Client: What is the target, and where does the binder sit on it?

Consultant: It is diphthamide biosynthesis protein 3, a small eukaryotic protein that helps make diphthamide, a modified histidine in elongation factor 2. The site consists mostly of cysteine-containing loops, with neighbouring strands and the start of the chain.

Client: The target sequence is: MSYDEVEIEDMQWNEDLKAFTYSCPCGDLFQITLEELKAGEDIAHCPSCTLYISVIYDPADFQDTEPKPPDIVPPMEPPTAVA

The starting binder, an antibody Fv, is: VH: DVQLQESGPSLVKPSQTLSLTCSVTGDDILNTALSWIRKFPGNRLEYMGYVVSEDLPNYNPSLKSRISITRDTSKNQYYLDLNSVTTEDTATYYCANIGHSYWGQGTLVTVSA VL: DIVLTQSPATLSVTPGNSVSLSCRASQSIGRFLHWYQQKSHESPRLLIKAASTRLSGIPSRFSGSGSGTDFTLSINSVETEDFGMYFCQQIYTTISTFGGGTKLEIK

Modelled complex:
């Protein structure tokens, strides 16, 4: 069972990780990469503990298809999530 | 700088309840989640369980009928209760945050008649 | 249950030489593996998280590698303060498990 459900708009983009991040109670960050989002993943795992969160987003925003280029969420709210 | 400190009795008789406290100091992390780990003689480590919130206790299935992990956020304390102990519960008991970057010093609990 | 098998059980090394410690998981755990050092009368110290990420303050002679089922902790040019027990831990399942440890001792 996930620790929380988080809308992707409430997560912070990290350019070095190529991932959206969100604060974990362990002191680390839940992470879901752009590649994972393109693959349809909706779980952001913590690299330090066993907790995870469900990420709520529109899959169409990360579709990488020829007829319709995806809107990549990271350009909309960069670098405040990068330390 | 976060500090964790285990406290409680060092000797418990078989069939009794082992009760330990983990005190957290030096940080204002109010939503810190904490785990209990024990190390048996012979260097075997066992993850006992953790608590993140009142709604999400997670226990090792091997202990689940005997273990309780609780907390009092107003005191920055976490508690371990292990019921019906036997000599096989003799171990050094540690508390650690769930990311395992901060550990207490550990407390040896001997279960002996 | 995910079993972590560490080998060798004991590794004797002359300071200045390099070593590799193995941890093998009974099923794939991705990169969800931690490495710890524990010296006598001390608490475990987290060295490496998520297979390869060294924690702040850990000397660069420690490195981790691997994914899936096979993981390695490498120590380049072992120093005398490095002797002690080393444990791996999987954080893939809600209740994690630890390996049996490798004792690193002076030759």
């Amino acid at each position: 069972m996930s620790y929380d459900e988080v809308e992707i708009e409430d997560m912070q983009w990290n350019e070095d990780l190529k991932a959206f991040t969100y604060s974990c109670p362990c002191g680390d960050l839940f992470q879901i990469t752009l590649e994972e989002l393109k693959a349809g993943e909706d779980i952001a795992h913590c690299p330090s503990c066993t907790l995870y969160i469900s990420v709520i987003y529109d899959p169409a925003d990360f579709q990488d298809t020829e007829p319709k280029p995806p809107d990549i969420v990271p350009p909309m709210e960069p670098p405040t999530a990068v330390a | 700088d976060v500090q964790l400190q285990e406290s409680g009795p060092s000797l418990v008789k078989p069939s009794q309840t082992l009760s330990l406290t983990c005190s957290v100091t030096g940080d204002d992390i109010l939503n810190t989640a904490l785990s209990w780990i024990r190390k048996f003689p012979g260097n075997r480590l066992e993850y006992m369980g953790y608590v993140v919130s009142e709604d999400l206790p997670n226990y090792n299935p091997s202990l689940k009928s005997r273990i309780s992990i609780t907390r009092d956020t107003s005191k920055n304390q976490y508690y371990l209760d292990l019921n019906s102990v036997t000599t096989e519960d003799t171990a050094t008991y540690y508390c650690a945050n769930i990311g395992h970057s901060y550990w207490g010093q550990g407390t040896l609990v001997t279960v002996s008649a | 249950d995910i079993v972590l098998t560490q080998s060798p059980a004991t590794l004797s090394v002359t300071p200045g030489n390099s070593v590799s410690l193995s941890c093998r998981a009974s099923q794939s755990i991705g990169r969800f593996l931690h490495w710890y050092q524990q010296k006598s009368h001390e608490s475990p110290r987290l060295l490496i998280k998520a297979a390869s990420t060294r924690l702040s303050g850990i000397p660069s002679r420690f490195s981790g590698s691997g994914s899936g089922t096979d993981f390695t902790l490498s120590i380049n040019s072992v120093e005398t303060e490095d002797f002690g027990m080393y444990f791996c831990q999987q954080i893939y399942t809600t209740i994690s498990t630890f390996g049996g440890g490798t004792k690193l001792e002076i030759k």

How should I read the answers?

Consultant: All structures and binding effects here come from prediction, with no laboratory measurement behind them. Numbering runs sequentially along each chain, rather than by an antibody scheme. Binder residues carry VH or VL. Each candidate is built on, and compared with, the reference, meaning the best design so far.

Client: Is it true that VH A33V/VL I91Q would leave binding unaffected?

Consultant: No, predicted binding drops. In the reference, VH Ala33 in CDR-H1 only grazes target Pro25, while VL Ile91 in CDR-L3 lies against target Ser48, Cys49 and Thr50. The candidate has no reliable placement on the target. A polar glutamine may be a poor substitute for that hydrophobic contact, or valine may crowd the proline; the pair cannot be separated.

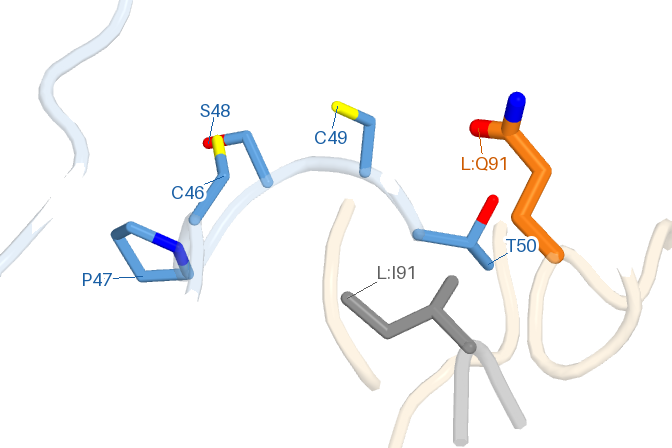
VL I91Q beside target Cys46 to Thr50, with the old side chain gray, the new one orange and target residues blue. Each close-up shows one of several predicted models, with close polar atoms joined by dashes; the discussion ignores those that don't recur across predictions.

Client: Could you tell me whether VH I98M/VL K49N makes this a weaker binder?

Consultant: Yes, it is predicted to be weaker. VH Ile98 in CDR-H3 rests on target Cys26, Cys49 and Leu51. VL Lys49, a framework residue, forms a salt bridge with target Asp28 and a hydrogen bond to Ser48. With both replaced, the complex becomes uncertain. Asparagine is shorter than lysine and uncharged, so it cannot keep the salt bridge, though the flexible methionine may share the blame.

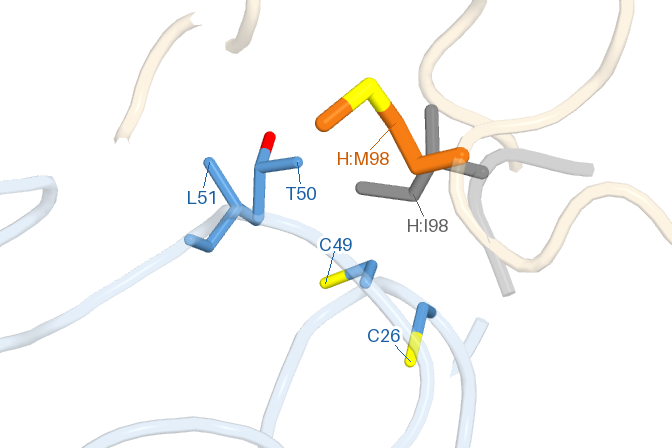
VH I98M with target Cys26, Cys49, Thr50 and Leu51.

Client: Does the VH V52F/VL F32Y variant enhance binding?

Consultant: No, computed binding is about the same, so the reference stays. In CDR-H2, VH Val52 touches target Tyr3, and phenylalanine reaches Leu51 too. In CDR-L1, VL Phe32 lies on target His45, and tyrosine adds Cys46 and Pro47. The binder also shifts: VL Arg31 gains a hydrogen bond to target Gln31, VL Ile91 meets Pro47, and VL Tyr92 meets His45. Why the added contacts bring no net benefit is unclear.

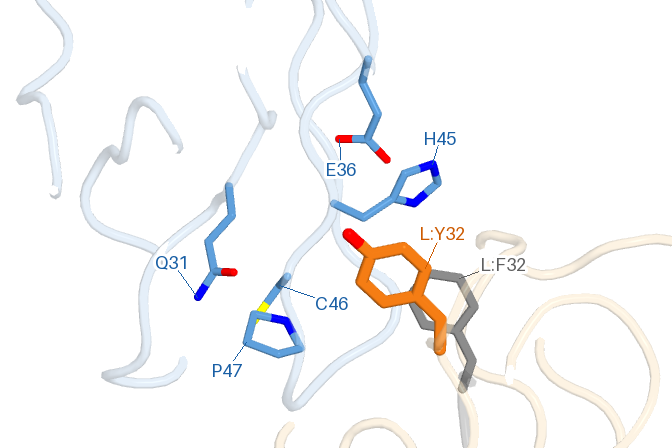
VL F32Y with target Gln31, Glu36, His45, Cys46 and Pro47.

Client: Would VL H34N, in CDR-L1, leave binding as it is?

Consultant: No, binding is expected to fall. VL His34 sits against target Ser48 and hydrogen-bonds to its backbone. With asparagine, no dependable binding arrangement emerges. Asparagine can form hydrogen bonds too, so I infer that the histidine ring's reach and shape matter here.

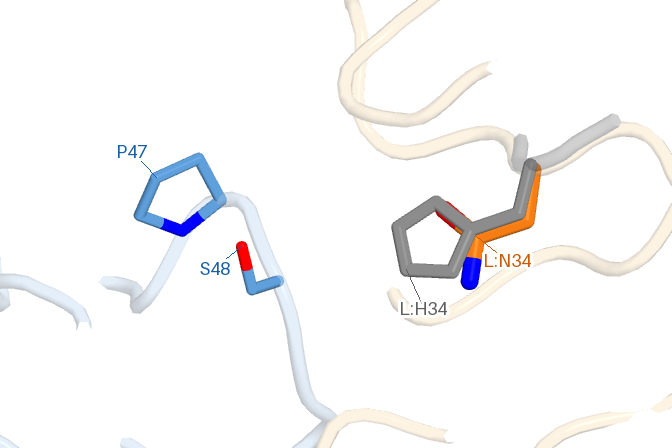
VL H34N next to target Pro47 and Ser48.

Client: Does VH I98F make it a weaker binder?

Consultant: Yes, weaker in the prediction. The isoleucine's fit against target Cys26, Cys49 and Leu51 gives way to an unresolved complex. Phenylalanine is also hydrophobic, but its broad, rigid ring probably needs more room than this spot offers.

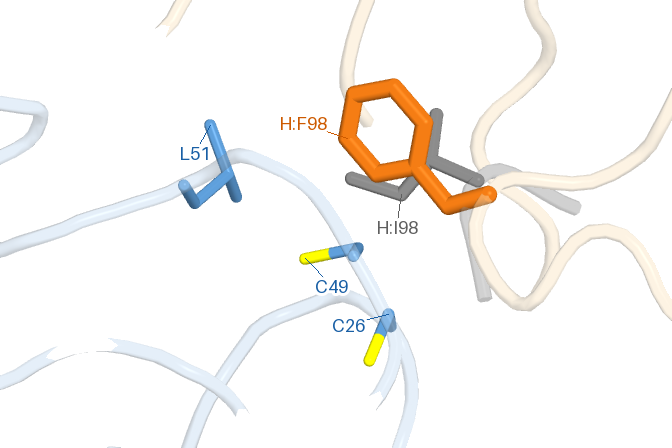
VH I98F near target Cys26, Cys49 and Leu51.

Client: Does VH G99F, next door in CDR-H3, enhance binding?

Consultant: No, it reduces predicted binding. VH Gly99 just brushes target Cys26, Ser48 and Cys49, and the phenylalanine version cannot be positioned with confidence. When a residue with no side chain is already that close, an aromatic ring may well clash.

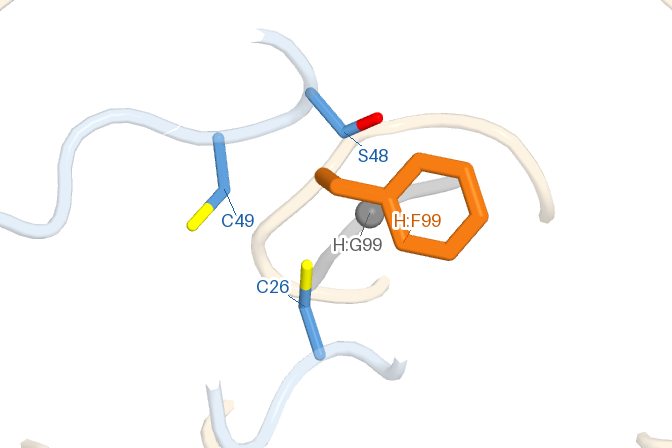
VH G99F facing target Cys26, Ser48 and Cys49.

Client: Is it true that binding would be unaffected by VL H34R/T94S?

Consultant: No, modelled binding declines. The mutations remove the histidine that bonds to target Ser48 and trim VL Thr94 in CDR-L3, which makes a backbone hydrogen bond to target Thr50. The resulting complex is too uncertain to read. Serine could in principle keep a backbone bond, so I suspect the long, charged arginine, especially as asparagine also fares badly there. This pair does not prove it.

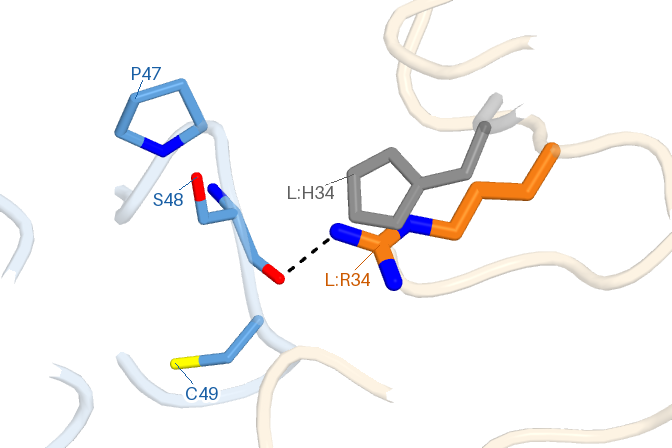
VL H34R alongside target Pro47, Ser48 and Cys49.

Client: I was wondering whether VH I98A gives a weaker binder.

Consultant: Not weaker, just about equivalent in the prediction, and the isoleucine stays. Alanine loses target Leu51 and only skims Cys26, Ser48 and Cys49, while VL Phe32 picks up target Pro47, perhaps compensating. This position seems to tolerate a smaller side chain more readily than a bulkier one.

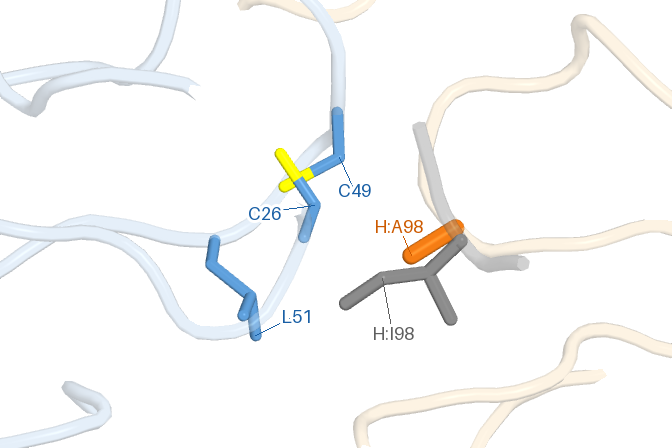
VH I98A with target Cys26, Cys49 and Leu51.

Client: Does VH Y50K, in CDR-H2, enhance binding?

Consultant: No, it lowers computed binding. VH Tyr50 leans on target Leu51, whereas lysine yields no trustworthy placement. Trading an aromatic face for a flexible, charged side chain probably leaves the leucine without a suitable nonpolar partner.

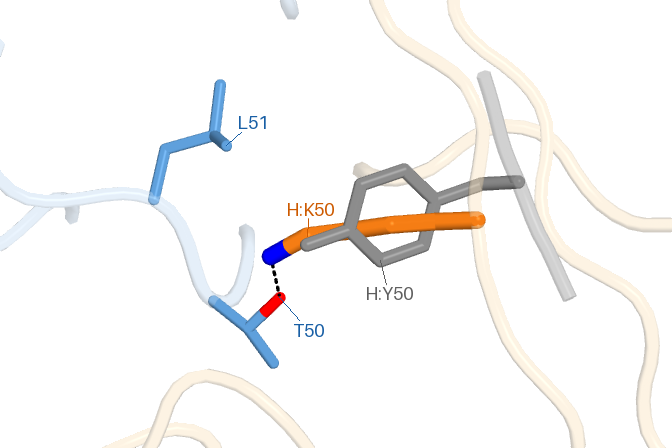
VH Y50K near target Thr50 and Leu51.

Client: Would VH Y50F leave binding unaffected?

Consultant: No, predicted binding rises, and this candidate becomes the reference. Phenylalanine lies on target Leu51 just as tyrosine does, so the contacts alone don't explain the gain. Possibly the ring does the useful work, and the hydroxyl is a liability beside a hydrophobic partner.

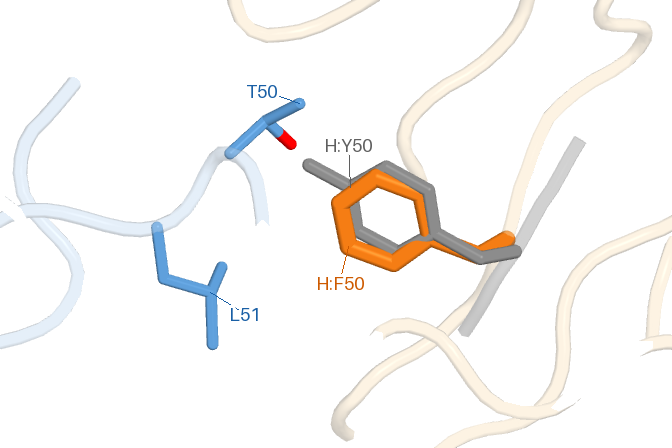
VH Y50F near target Thr50 and Leu51.

Client: Does VL F32Y, as the only new mutation, make a weaker binder?

Consultant: Not weaker; it is predicted to be stronger, and is carried forward. Tyrosine keeps target His45 and adds Pro47, a natural partner for an aromatic ring. VL Ile91 also gains Pro47 and VL Tyr92 gains His45, suggesting that VL settles more closely on this stretch. The earlier neutral result came with VH V52F and without VH Y50F, so either difference could have masked the benefit.

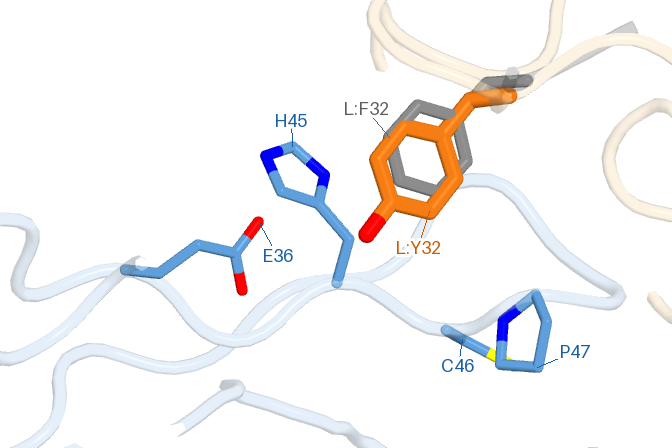
VL F32Y with target Glu36, His45, Cys46 and Pro47.

Client: Does the VH F50Y/VL R31L variant enhance binding?

Consultant: No, it reduces modelled binding, and neither mutation is kept. The restored tyrosine still touches target Leu51. In CDR-L1, VL Arg31 hydrogen-bonds to target Gln31 in the current reference, while leucine makes no lasting contact. VH Val52 also loses a contact with target Pro25. The decline fits the earlier preference for phenylalanine, though the missing hydrogen bond may contribute.

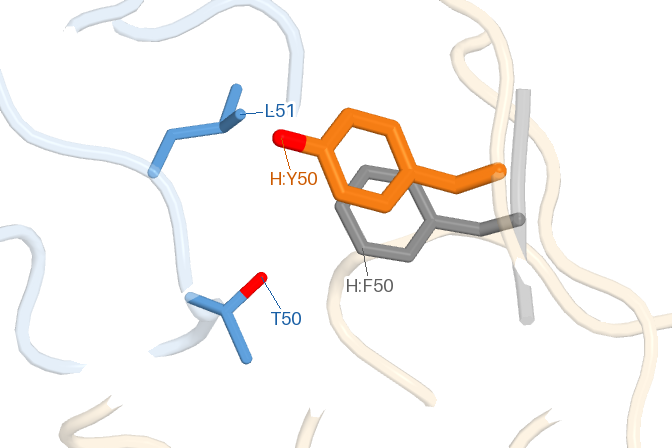
VH F50Y beside target Thr50 and Leu51.

Client: Is it true that VL R31I/T94L would leave binding unchanged?

Consultant: No, binding is expected to rise, and both mutations enter the reference. VL Ile31 gives up the hydrogen bond and scarcely reaches target Gln31, so that bond appears dispensable. VL Leu94 retains the backbone bond to target Thr50 and adds side-chain contact with Met1, Leu51 and Tyr52. Those largely nonpolar neighbours suit leucine, making it the likelier source of the gain, although it is not tried alone.

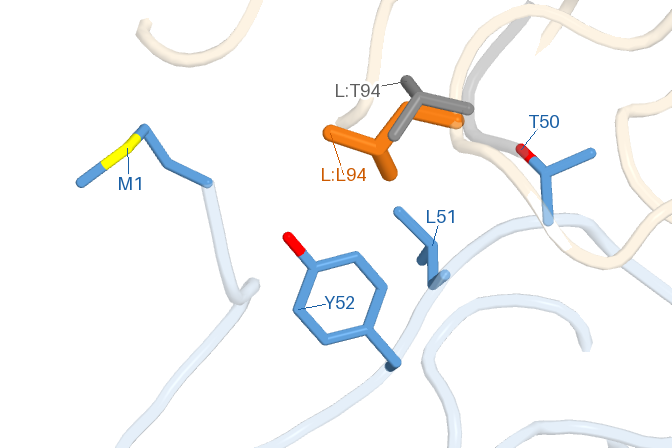
VL T94L among target Met1, Thr50, Leu51 and Tyr52.

Client: Could you tell me whether VH V52I/G99S weakens the binder?

Consultant: It is computed to be stronger, in fact, and becomes the reference. By now VH Val52 rests on target Leu51, and the slightly longer isoleucine spans both Leu51 and Tyr3. VH Ser99 turns the glycine's glancing approach into firmer contact with target Cys26 and Ser48, apparently fitting where phenylalanine does not. Either small enlargement, or both, could account for the gain.

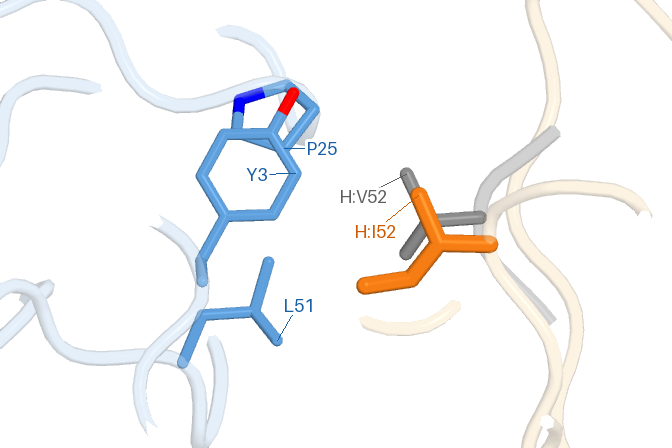
VH V52I with target Tyr3, Pro25 and Leu51.

Client: Does VH D55E/H100F enhance binding?

Consultant: Yes, it enhances predicted binding, and both are kept. Neither VH Asp55 in CDR-H2 nor VH His100 in CDR-H3 holds a steady contact with the target. Glutamate, longer by one carbon, reaches target Tyr3, and phenylalanine settles against Thr50. Both seem to extend the interface, but their shares are unknown.

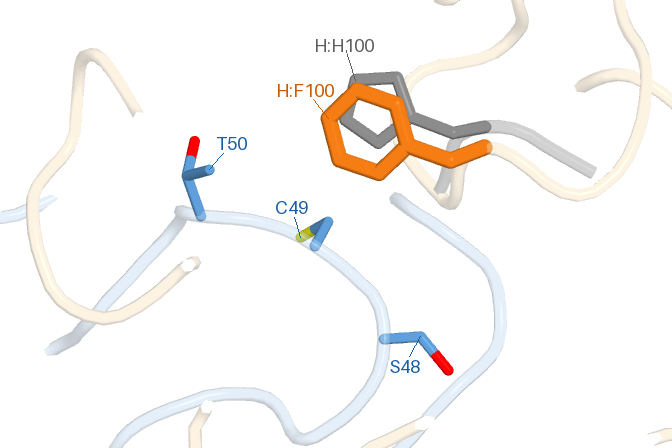
VH H100F beside target Ser48, Cys49 and Thr50.

Client: Which design comes out best overall?

Consultant: That one, carrying VH Y50F/V52I/D55E/G99S/H100F and VL R31I/F32Y/T94L. It is predicted to bind far better than the start, with a confidently modelled interface. Its sequence is: VH: DVQLQESGPSLVKPSQTLSLTCSVTGDDILNTALSWIRKFPGNRLEYMGFVISEELPNYNPSLKSRISITRDTSKNQYYLDLNSVTTEDTATYYCANISFSYWGQGTLVTVSA VL: DIVLTQSPATLSVTPGNSVSLSCRASQSIGIYLHWYQQKSHESPRLLIKAASTRLSGIPSRFSGSGSGTDFTLSINSVETEDFGMYFCQQIYTLISTFGGGTKLEIK

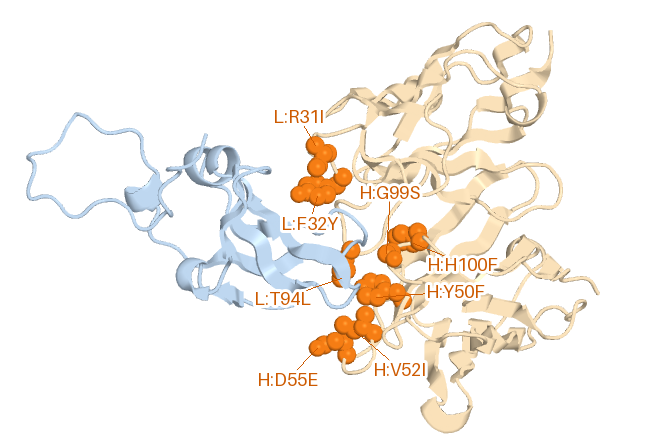
The whole final complex, with the target pale blue, the binder pale orange and side chains that differ from the start as orange spheres.

Client: So what does this target want from a binder?

Consultant: The predictions favor a close grip on target His45 through Tyr52. At its polar centre, they keep VL His34 bonded to the Ser48 backbone and VL Lys49 paired with Asp28. Around that, they favor VL Tyr32 over His45 and Pro47, VL Ile91 along Pro47 to Thr50, and VH Phe50 on Leu51. Near target Cys26, modest side chains suit best: isoleucine or alanine at VH 98, and a small residue such as serine at VH 99.

With support only from paired mutations, they also favor VL Leu94 against Leu51 and Tyr52, VH Phe100 against Thr50, and VH Ile52 and Glu55 reaching Tyr3. They disfavor aromatic bulk at VH 98 or 99, lysine at VH 50 and replacing VL His34, and they suggest caution about giving up VL Lys49 or making VL 91 polar.